Q: What is the target, and where does the antibody sit?

A: It is a HipA N-terminal domain-containing protein from Actinomycetes, possibly just one domain. The antibody Fv is modelled across a surface of helices, strands and loops. Structures and binding outcomes here are all computed, with no experiment behind them.

Q: Here is the target: MTDLEALRRVRGADVYKAGCLAASITRAKGGGTEFAYLPGYSGDPVASTLPVDAAPVISASGSVPAFFAGLLPEGHRLTVLRRAVKTSVNDELSLLLAVGADAPGDVQVYPSADSS

And the starting Fv: VH: DVQLQESGPSLVKPSQTLSLTCSVTGDYLYVLPKSWIRKFPGNRLEYMGFVKKSGSTNYNPSLKSRISITRDTSKNQYYLDLNSVTTEDTATYYCANFPFAYWGQGTLVTVSA VL: DIVLTQSPATLSVTPGNSVSLSCRASQSIDPQLHWYQQKSHESPRLLIKYASKLLSGIPSRFSGSGSGTDFTLSINSVETEDFGMYFCQQEYKGRYTFGGGTKLEIK

Folding the sequences together gives this model.
Amino acid sequence: MTDLEALRRVRGADVYKAGCLAASITRAKGGGTEFAYLPGYSGDPVASTLPVDAAPVISASGSVPAFFAGLLPEGHRLTVLRRAVKTSVNDELSLLLAVGADAPGDVQVYPSADSS
Amino acid sequence: DVQLQESGPSLVKPSQTLSLTCSVTGDYLYVLPKSWIRKFPGNRLEYMGFVKKSGSTNYNPSLKSRISITRDTSKNQYYLDLNSVTTEDTATYYCANFPFAYWGQGTLVTVSA
Amino acid sequence: DIVLTQSPATLSVTPGNSVSLSCRASQSIDPQLHWYQQKSHESPRLLIKYASKLLSGIPSRFSGSGSGTDFTLSINSVETEDFGMYFCQQEYKGRYTFGGGTKLEIK
């Protein structure tokens, strides 16, 4: 588990909906994140709060959109996860990357192979 | 850097089980599923399946009756078992992350009497 | 099952010239199409994800385009290091299939 802290250096995530690659989440300048559907994506929305035809969603420093924040563990489990990722500040993307591949339901989030 | 390395026998007899191991080092992507993909003579690639860190699997339906993919997270190793092989299973076998950005070097397995 | 048909099967080119490689899907897919290069005695290398996004470290002479059923990998000014096999791959609805490949060889 020594490599979980490396997730803080991962710049982006691939978001799958029902087995289809749907969207990305990337780190934005200023420490936030940007959620955007892939150009040409025509499948189901990732969540009802994230319609396919909407503009990219910019989240404040340390945050991801609420749907994804809801995939994180709560309480003691969240505390354990933060220690394993070794983040002392809110870095919801790193936390999401640590659990997203095994998230229940039809949305999974994977660290992406970085294009930059 | 993540490195994946396949190991196992290079020759398997028909009707036997083909068993391979993928050993992973430098794995900051250990949260990613680990996949098996094979390349037949004639350059055709086939996705076989993957296993998630939790142990959940996804298998190519064409192989579902014969395939088992498992893992040992304490060793960071991932295993392929393919039952009841025939000469048509002769191929180079790769392990890779899902999505398929990081691949091992591959190992040739020949199925021959 | 979605079938990916790559054409041509073999493409001979003189270094310095440009080429386009075709991948056609048997039904419309979202742009969930990826391109790989495989040189002799090497593992496949991901070049382009979701039709047009170039991976880090891949030369800018590579580009991808297309949607629906028709996808193209373009190489401007082919270099000697570019010869090898090229595969497209789709991941529509959790099914992962590869095209038959195009061999890029020196003319």
């Amino acid at each position: 588990m020594t490599d979980l802290e490396a997730l803080r250096r991962v710049r982006g995530a691939d978001v799958y909906k029902a087995g289809c690659l749907a969207a990305s989440i990337t780190r934005a300048k200023g420490g936030g994140t940007e959620f955007a559907y892939l150009p040409g994506y025509s499948g189901d929305p990732v969540a009802s709060t994230l319609p396919v035809d909407a503009a990219p969603v910019i989240s404040a420093s340390g945050s991801v959109p609420a749907f994804f924040a809801g995939l994180l563990p709560e309480g003691h489990r969240l505390t354990v996860l933060r220690r394993a990722v070794k983040t002392s500040v809110n870095d919801e993307l790193s936390l999401l990357l640590a659990v997203g591949a095994d998230a229940p339901g039809d949305v999974q989030v994977y660290p992406s192979a970085d294009s930059s | 850097d993540v490195q994946l390395q396949e190991s196992g026998p290079s020759l398997v007899k028909p009707s036997q089980t083909l068993s391979l191991t993928c050993s992973v080092t430098g794995d900051y992507l250990y949260v990613l599923p680990k996949s098996w993909i094979r390349k037949f003579p004639g350059n055709r690639l086939e996705y076989m399946g993957f296993v998630k860190k939790s142990g959940s699997t996804n298998y190519n339906p064409s192989l579902k009756s014969r395939i088992s993919i498992t893992r040992d997270t304490s060793k960071n190793q991932y295993y392929l078992d393919l039952n009841s092989v025939t000469t048509e299973d002769t191929a180079t076998y790769y392990c890779a992350n899902f999505p398929f950005a990081y691949w091992g070097q591959g190992t040739l397995v020949t199925v021959s009497a | 099952d979605i079938v990916l048909t790559q054409s041509p099967a073999t493409l001979s080119v003189t270094p310095g010239n440009s080429v386009s490689l075709s991948c056609r899907a048997s039904q419309s897919i979202d742009p969930q199409l990826h391109w790989y290069q495989q040189k002799s005695h090497e593992s496949p290398r991901l070049l382009i994800k979701y039709a047009s996004k170039l991976l880090s470290g891949i030369p800018s002479r590579f580009s991808g385009s297309g949607s629906g059923t028709d996808f193209t990998l373009s190489i401007n000014s082919v270099e000697t290091e570019d010869f090898g096999m090229y595969f497209c791959q789709q991941e529509y609805k959790g099914r992962y299939t590869f095209g038959g490949g195009t061999k890029l060889e020196i003319k």

How are residues labelled?

A: HC and LC mark the heavy and light chains, each numbered sequentially. Unmarked residues are the target's.

Q: What does LC Asp30 to Tyr, in CDR-L1, do?

A: It gives a predicted gain and becomes the incumbent, the best design so far. Asp grazes Gly40, Tyr41 and Ser42, and Tyr only brushes Pro39 and Gly40, so local contacts explain little. Shedding negative charge may suit this acidic target. Elsewhere, LC Lys49 gains a hydrogen bond to Ser112.

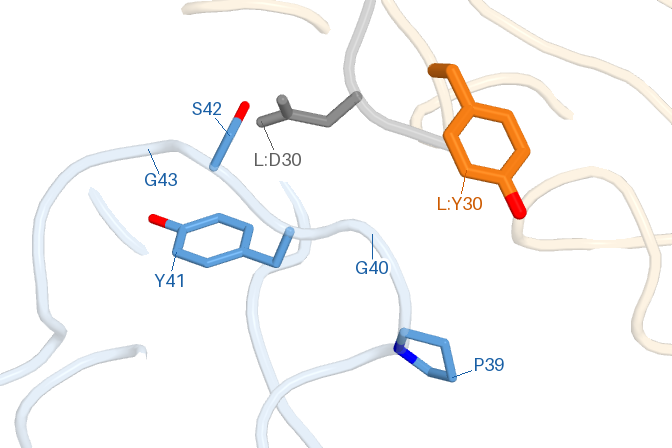
LC Asp30 to Tyr near Pro39, Gly40 and Tyr41, with the old side chain gray, the new one orange and target residues blue. Each close-up shows one of several predicted models, with close polar atoms joined by dashes; the discussion ignores those that don't recur across predictions.

Q: And HC Ser54 to Lys, in CDR-H2?

A: The modelled interface deteriorates. Ser hydrogen-bonds to Asp102 through both backbone and side chain. Lys keeps the backbone bond but otherwise just lies against Asp102, forming no salt bridge despite its charge.

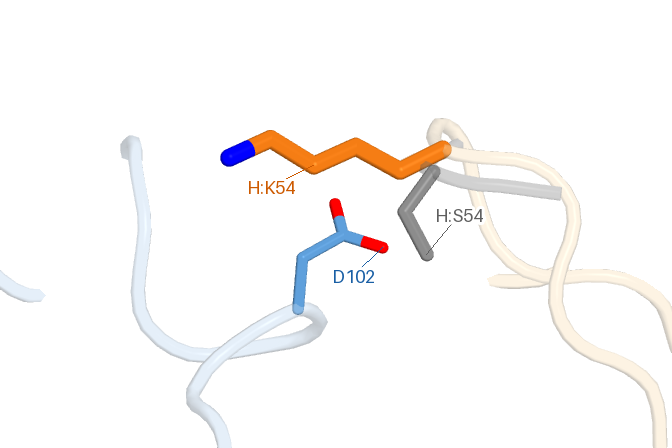
HC Ser54 to Lys beside Asp102.

Q: What about LC Ala51 to Val, in CDR-L2, with LC Gly94 to Asn, in CDR-L3?

A: The prediction is essentially unchanged, so the incumbent stays. Neither Ala nor Val holds a steady contact. Gly skims Ala18, Gly19 and Cys20, and Asn is similarly loose against Ala18 and Gly19.

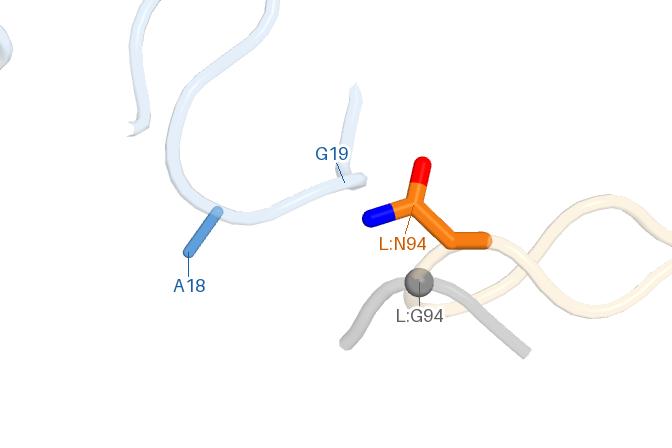
LC Gly94 to Asn near Ala18 and Gly19.

Q: And HC Tyr30 to Leu, in CDR-H1, with LC Gly94 to Asn?

A: This variant is level with the incumbent in predicted binding and is set aside. Leu rests on Asp3, where Tyr only grazed Thr2, and Asn makes a backbone hydrogen bond with Gly19. Losses elsewhere, including the salt bridge from LC Lys49 to Asp14, may offset these additions.

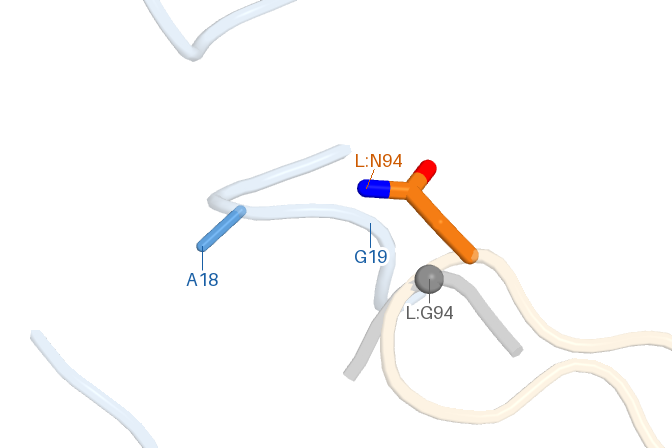
LC Gly94 to Asn beside Ala18 and Gly19.

Q: How does HC Ser54 to His fare?

A: It is a poorer predicted binder. His still hydrogen-bonds to Asp102 and lies against it, but the backbone bonds to Asp102 from this position and HC Lys53 disappear. The ring may shift the loop.

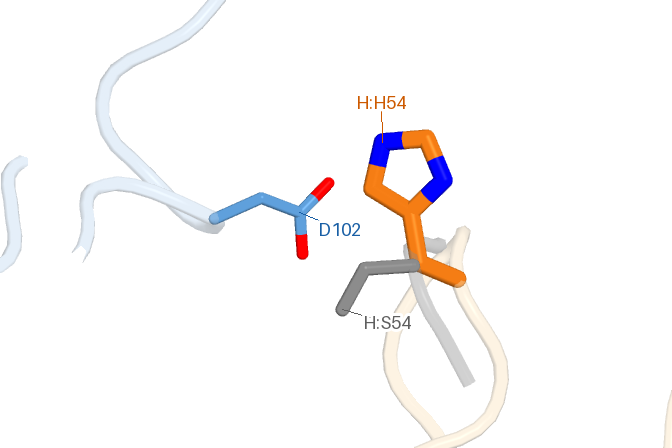
HC Ser54 to His beside Asp102.

Q: What about LC Lys49 to His, in the framework, with LC Gly94 to Asn?

A: The modelled interface improves, and both substitutions carry forward. Lys gives up its Asp14 salt bridge and Ser112 hydrogen bond, while His merely brushes Ala113. Asn bonds to Gly19 backbone to backbone, and HC Lys52 regains a bond to the Ala101 backbone. Asn's earlier pairings were neutral, which hints that His matters, but neither is tested alone.

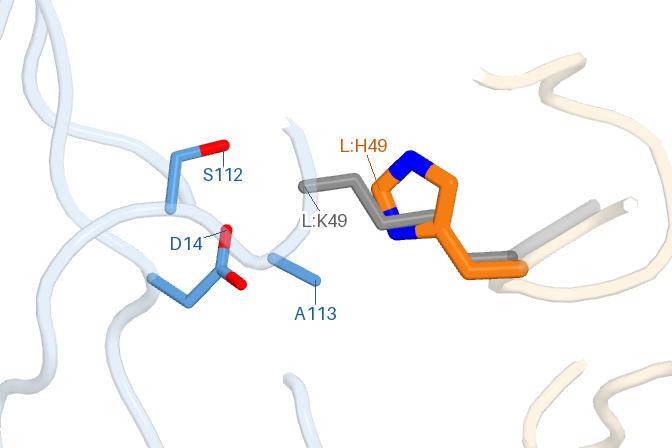
LC Lys49 to His near Asp14, Ser112 and Ala113.

Q: And HC Ser54 to Ala with LC Asn94 to Leu?

A: The pair brings a predicted loss. Ala touches Asp102 and bonds through its backbone, but lacks Ser's hydroxyl. Leu leans on Gly19 without Asn's backbone bond, and HC Leu32 and HC Pro99 come away from Tyr110. Either substitution could be responsible.

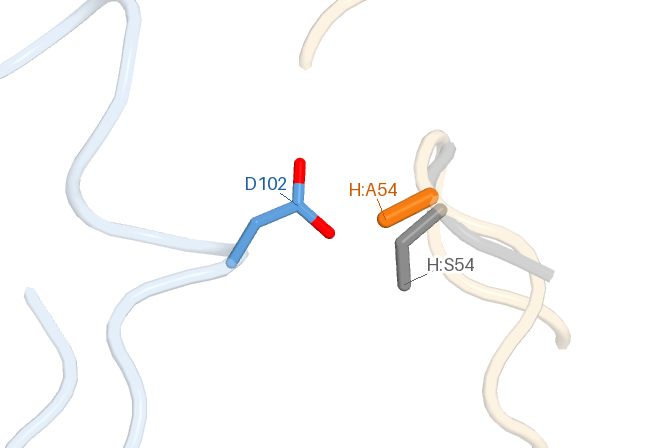
HC Ser54 to Ala beside Asp102.

Q: What about HC Phe100 to Tyr, in CDR-H3, with LC Ile29 to Val, in CDR-L1?

A: This is a better predicted binder and the new incumbent. Phe has no steady contact, whereas Tyr hydrogen-bonds to the Pro111 backbone and settles against Pro111, Ser112 and Ala113. The added hydroxyl plausibly anchors the ring. Neither Ile nor Val engages the target, though an indirect contribution remains possible. LC Gln32 also gains a bond to the Gly19 backbone, and LC Tyr50 to Asp14.

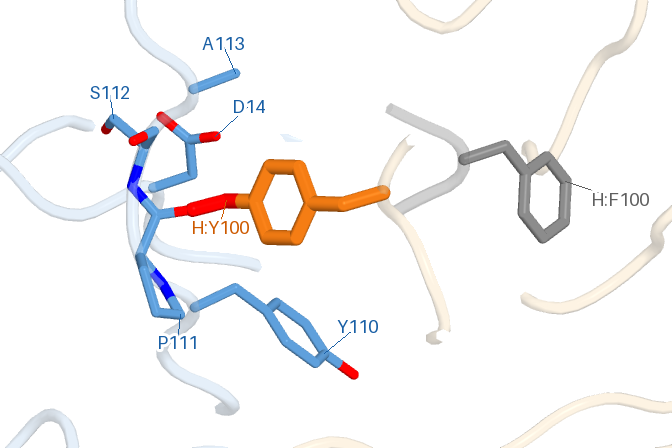
HC Phe100 to Tyr with Asp14, Tyr110, Pro111, Ser112 and Ala113.

Q: And HC Gly26 to Asn, in CDR-H1, with LC Pro31 to Lys, in CDR-L1?

A: Predicted binding declines. Asn loses Gly's faint contact with Asp3, and Lys grazes Pro39 where Pro grazed Leu21 and Leu38. Such marginal contacts hardly explain the loss; altered loop shape might, since Gly and Pro have unusual backbone preferences.

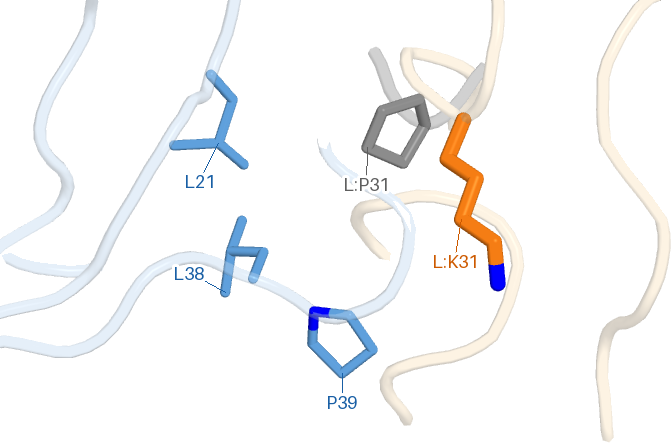
LC Pro31 to Lys near Leu21, Leu38 and Pro39.

Q: What about HC Leu32 to Gly, in CDR-H1, with HC Ser54 to Met?

A: There is no clear predicted change, and neither is kept. Gly abandons Leu's packing against Pro111. Met retains the backbone bond to Asp102 and trades the hydroxyl bond for packing. Lys did likewise and lost ground, so bulk or a missing hydroxyl cannot be the whole explanation.

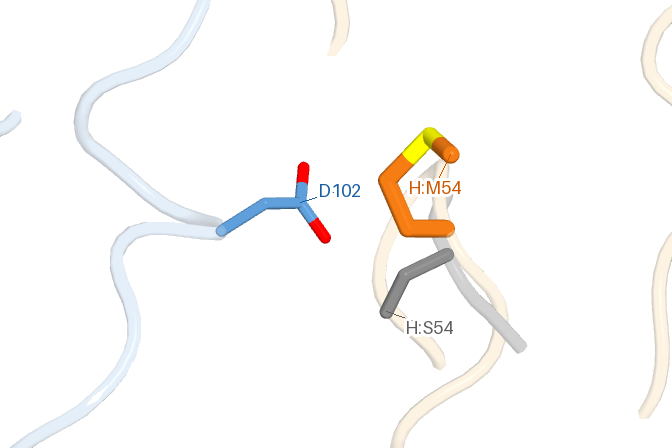
HC Ser54 to Met beside Asp102.

Q: And HC Tyr28 to Phe, in CDR-H1, with LC Gln32 to Glu, in CDR-L1?

A: The result is a large predicted loss. Phe preserves Tyr's packing with Ala6, Leu7, Val10 and Pro111. Glu keeps Gln's contacts with Cys20 and Leu21 but loses the bond to the Gly19 backbone. A carboxylate cannot donate a hydrogen bond as an amide does, and adds charge against an acidic target. That makes Glu the likelier cause, though it is not isolated.

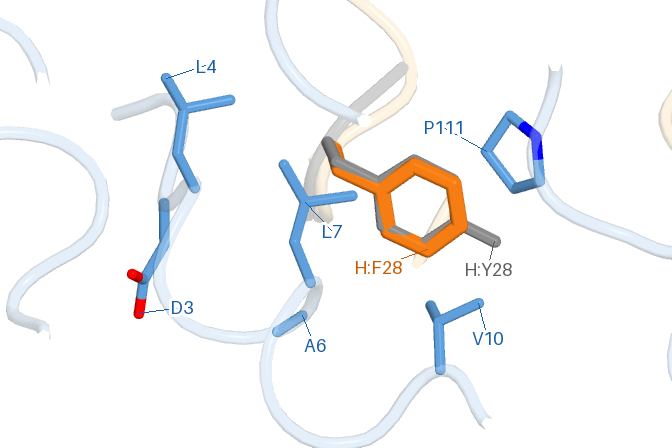
HC Tyr28 to Phe among Ala6, Leu7, Val10 and Pro111.

Q: What does HC Gly26 to Gln do?

A: The modelled interface holds steady, leaving the incumbent in place. Gly brushes Asp3, and Gln reaches Thr2 and Asp3 just as lightly, as might be expected at the rim.

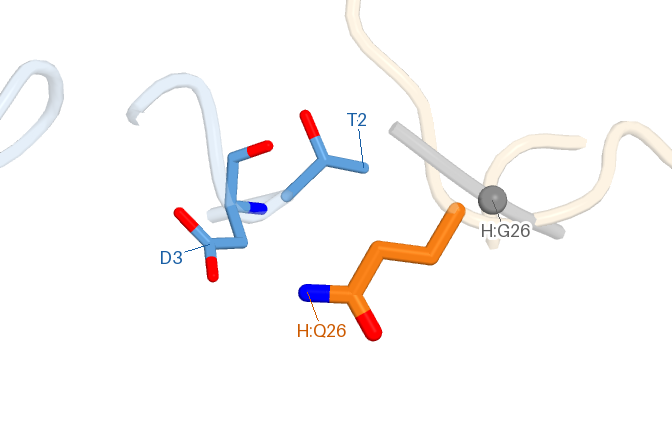
HC Gly26 to Gln near Thr2 and Asp3.

Q: And HC Lys52 to His, in CDR-H2?

A: The modelled interface deteriorates sharply. Lys hydrogen-bonds to the Ala101 backbone and lies against Asp102. His instead bonds to and rests on Tyr110. Shorter and mostly uncharged, it probably cannot replace Lys's reach and charge beside that acidic loop.

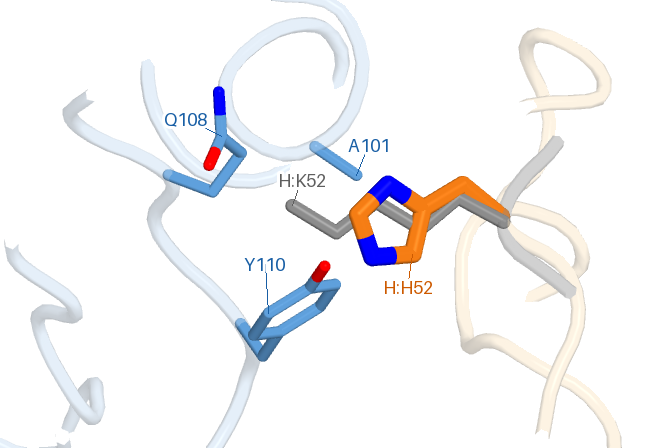
HC Lys52 to His near Ala101, Gln108 and Tyr110, with the old binder laid onto the new pose.

Q: What about LC Leu54 to Phe, in CDR-L2?

A: Predicted binding is about the same, so Leu stays. Its backbone bond with Ser116 gives way to a glancing contact between Phe and Asp114, suggesting that this bond at the target's very end counts for little.

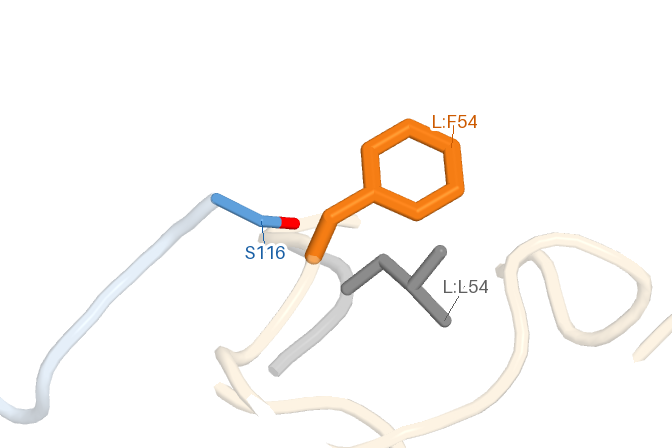
LC Leu54 to Phe near Ser116.

Q: And HC Ser54 to Gly with LC Tyr50 to Lys, in CDR-L2?

A: The prediction barely moves, and the incumbent stands. Gly keeps only the backbone bond to Asp102. Tyr hydrogen-bonds to Asp14 and Tyr16 and packs with them and Leu21. Lys loses Tyr16 but keeps Leu21, salt-bridges to Asp14 and bonds to Ser112, which may compensate.

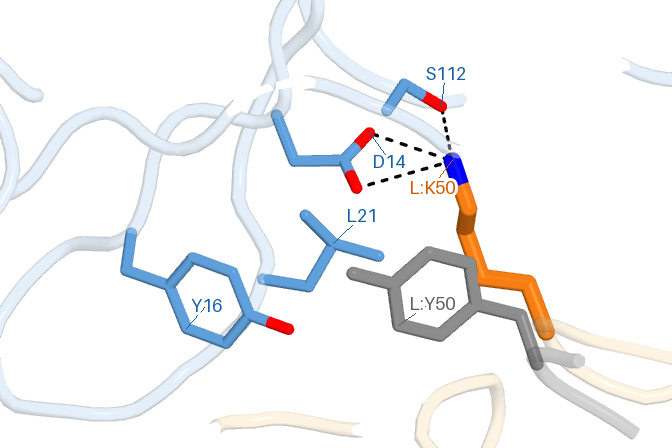
LC Tyr50 to Lys among Asp14, Tyr16, Leu21 and Ser112.

Q: What does HC Gly26 to Leu do?

A: It yields neither predicted gain nor loss and is dropped. Gly's light touch on Asp3 disappears, and Leu finds no steady partner. With Gln also tolerated, this position seems not to require Gly.

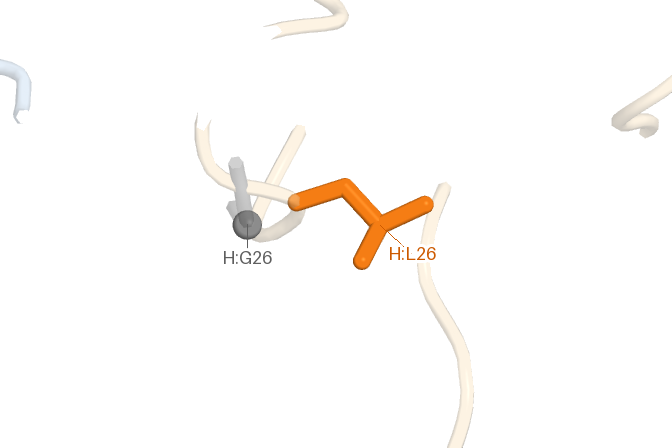
HC Gly26 to Leu, with no target residue close enough to draw.

Q: Which design comes out best?

A: The variant that introduces HC Phe100 to Tyr and LC Ile29 to Val, on top of LC Asp30 to Tyr, LC Lys49 to His and LC Gly94 to Asn. It is a far better predicted binder than the start, with a confidently modelled interface.

Its sequence: VH: DVQLQESGPSLVKPSQTLSLTCSVTGDYLYVLPKSWIRKFPGNRLEYMGFVKKSGSTNYNPSLKSRISITRDTSKNQYYLDLNSVTTEDTATYYCANFPYAYWGQGTLVTVSA VL: DIVLTQSPATLSVTPGNSVSLSCRASQSVYPQLHWYQQKSHESPRLLIHYASKLLSGIPSRFSGSGSGTDFTLSINSVETEDFGMYFCQQEYKNRYTFGGGTKLEIK

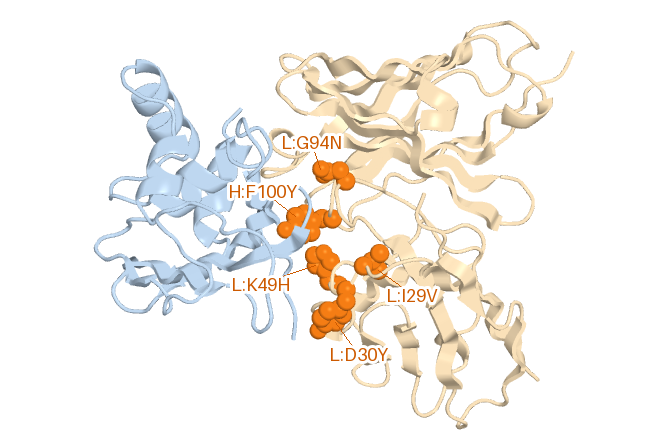
The final complex, with the target pale blue, the binder pale orange and side chains differing from the start as orange spheres.

Q: What does this target want from a binder?

A: The predictions favor a long, positive Lys at HC position 52 for Ala101 and Asp102, with Ser nearby at HC position 54. They favor Tyr at HC position 100 along Pro111 to Ala113, and Gln's neutral amide at LC position 32 for the Gly19 and Leu21 backbones, though both were changed only in pairs. Aromatic rings supply much of the modelled packing: HC Tyr28 on the helix around Leu7, HC Phe98 on Tyr110, and LC Tyr50 on Asp14, Tyr16 and Leu21, where Lys may also serve.

They argue against His at HC position 52, Lys or His at HC position 54 and, more tentatively, acidic side chains at LC positions 30 and 32. Substitutions at HC position 26 and LC position 54 bring no predicted benefit.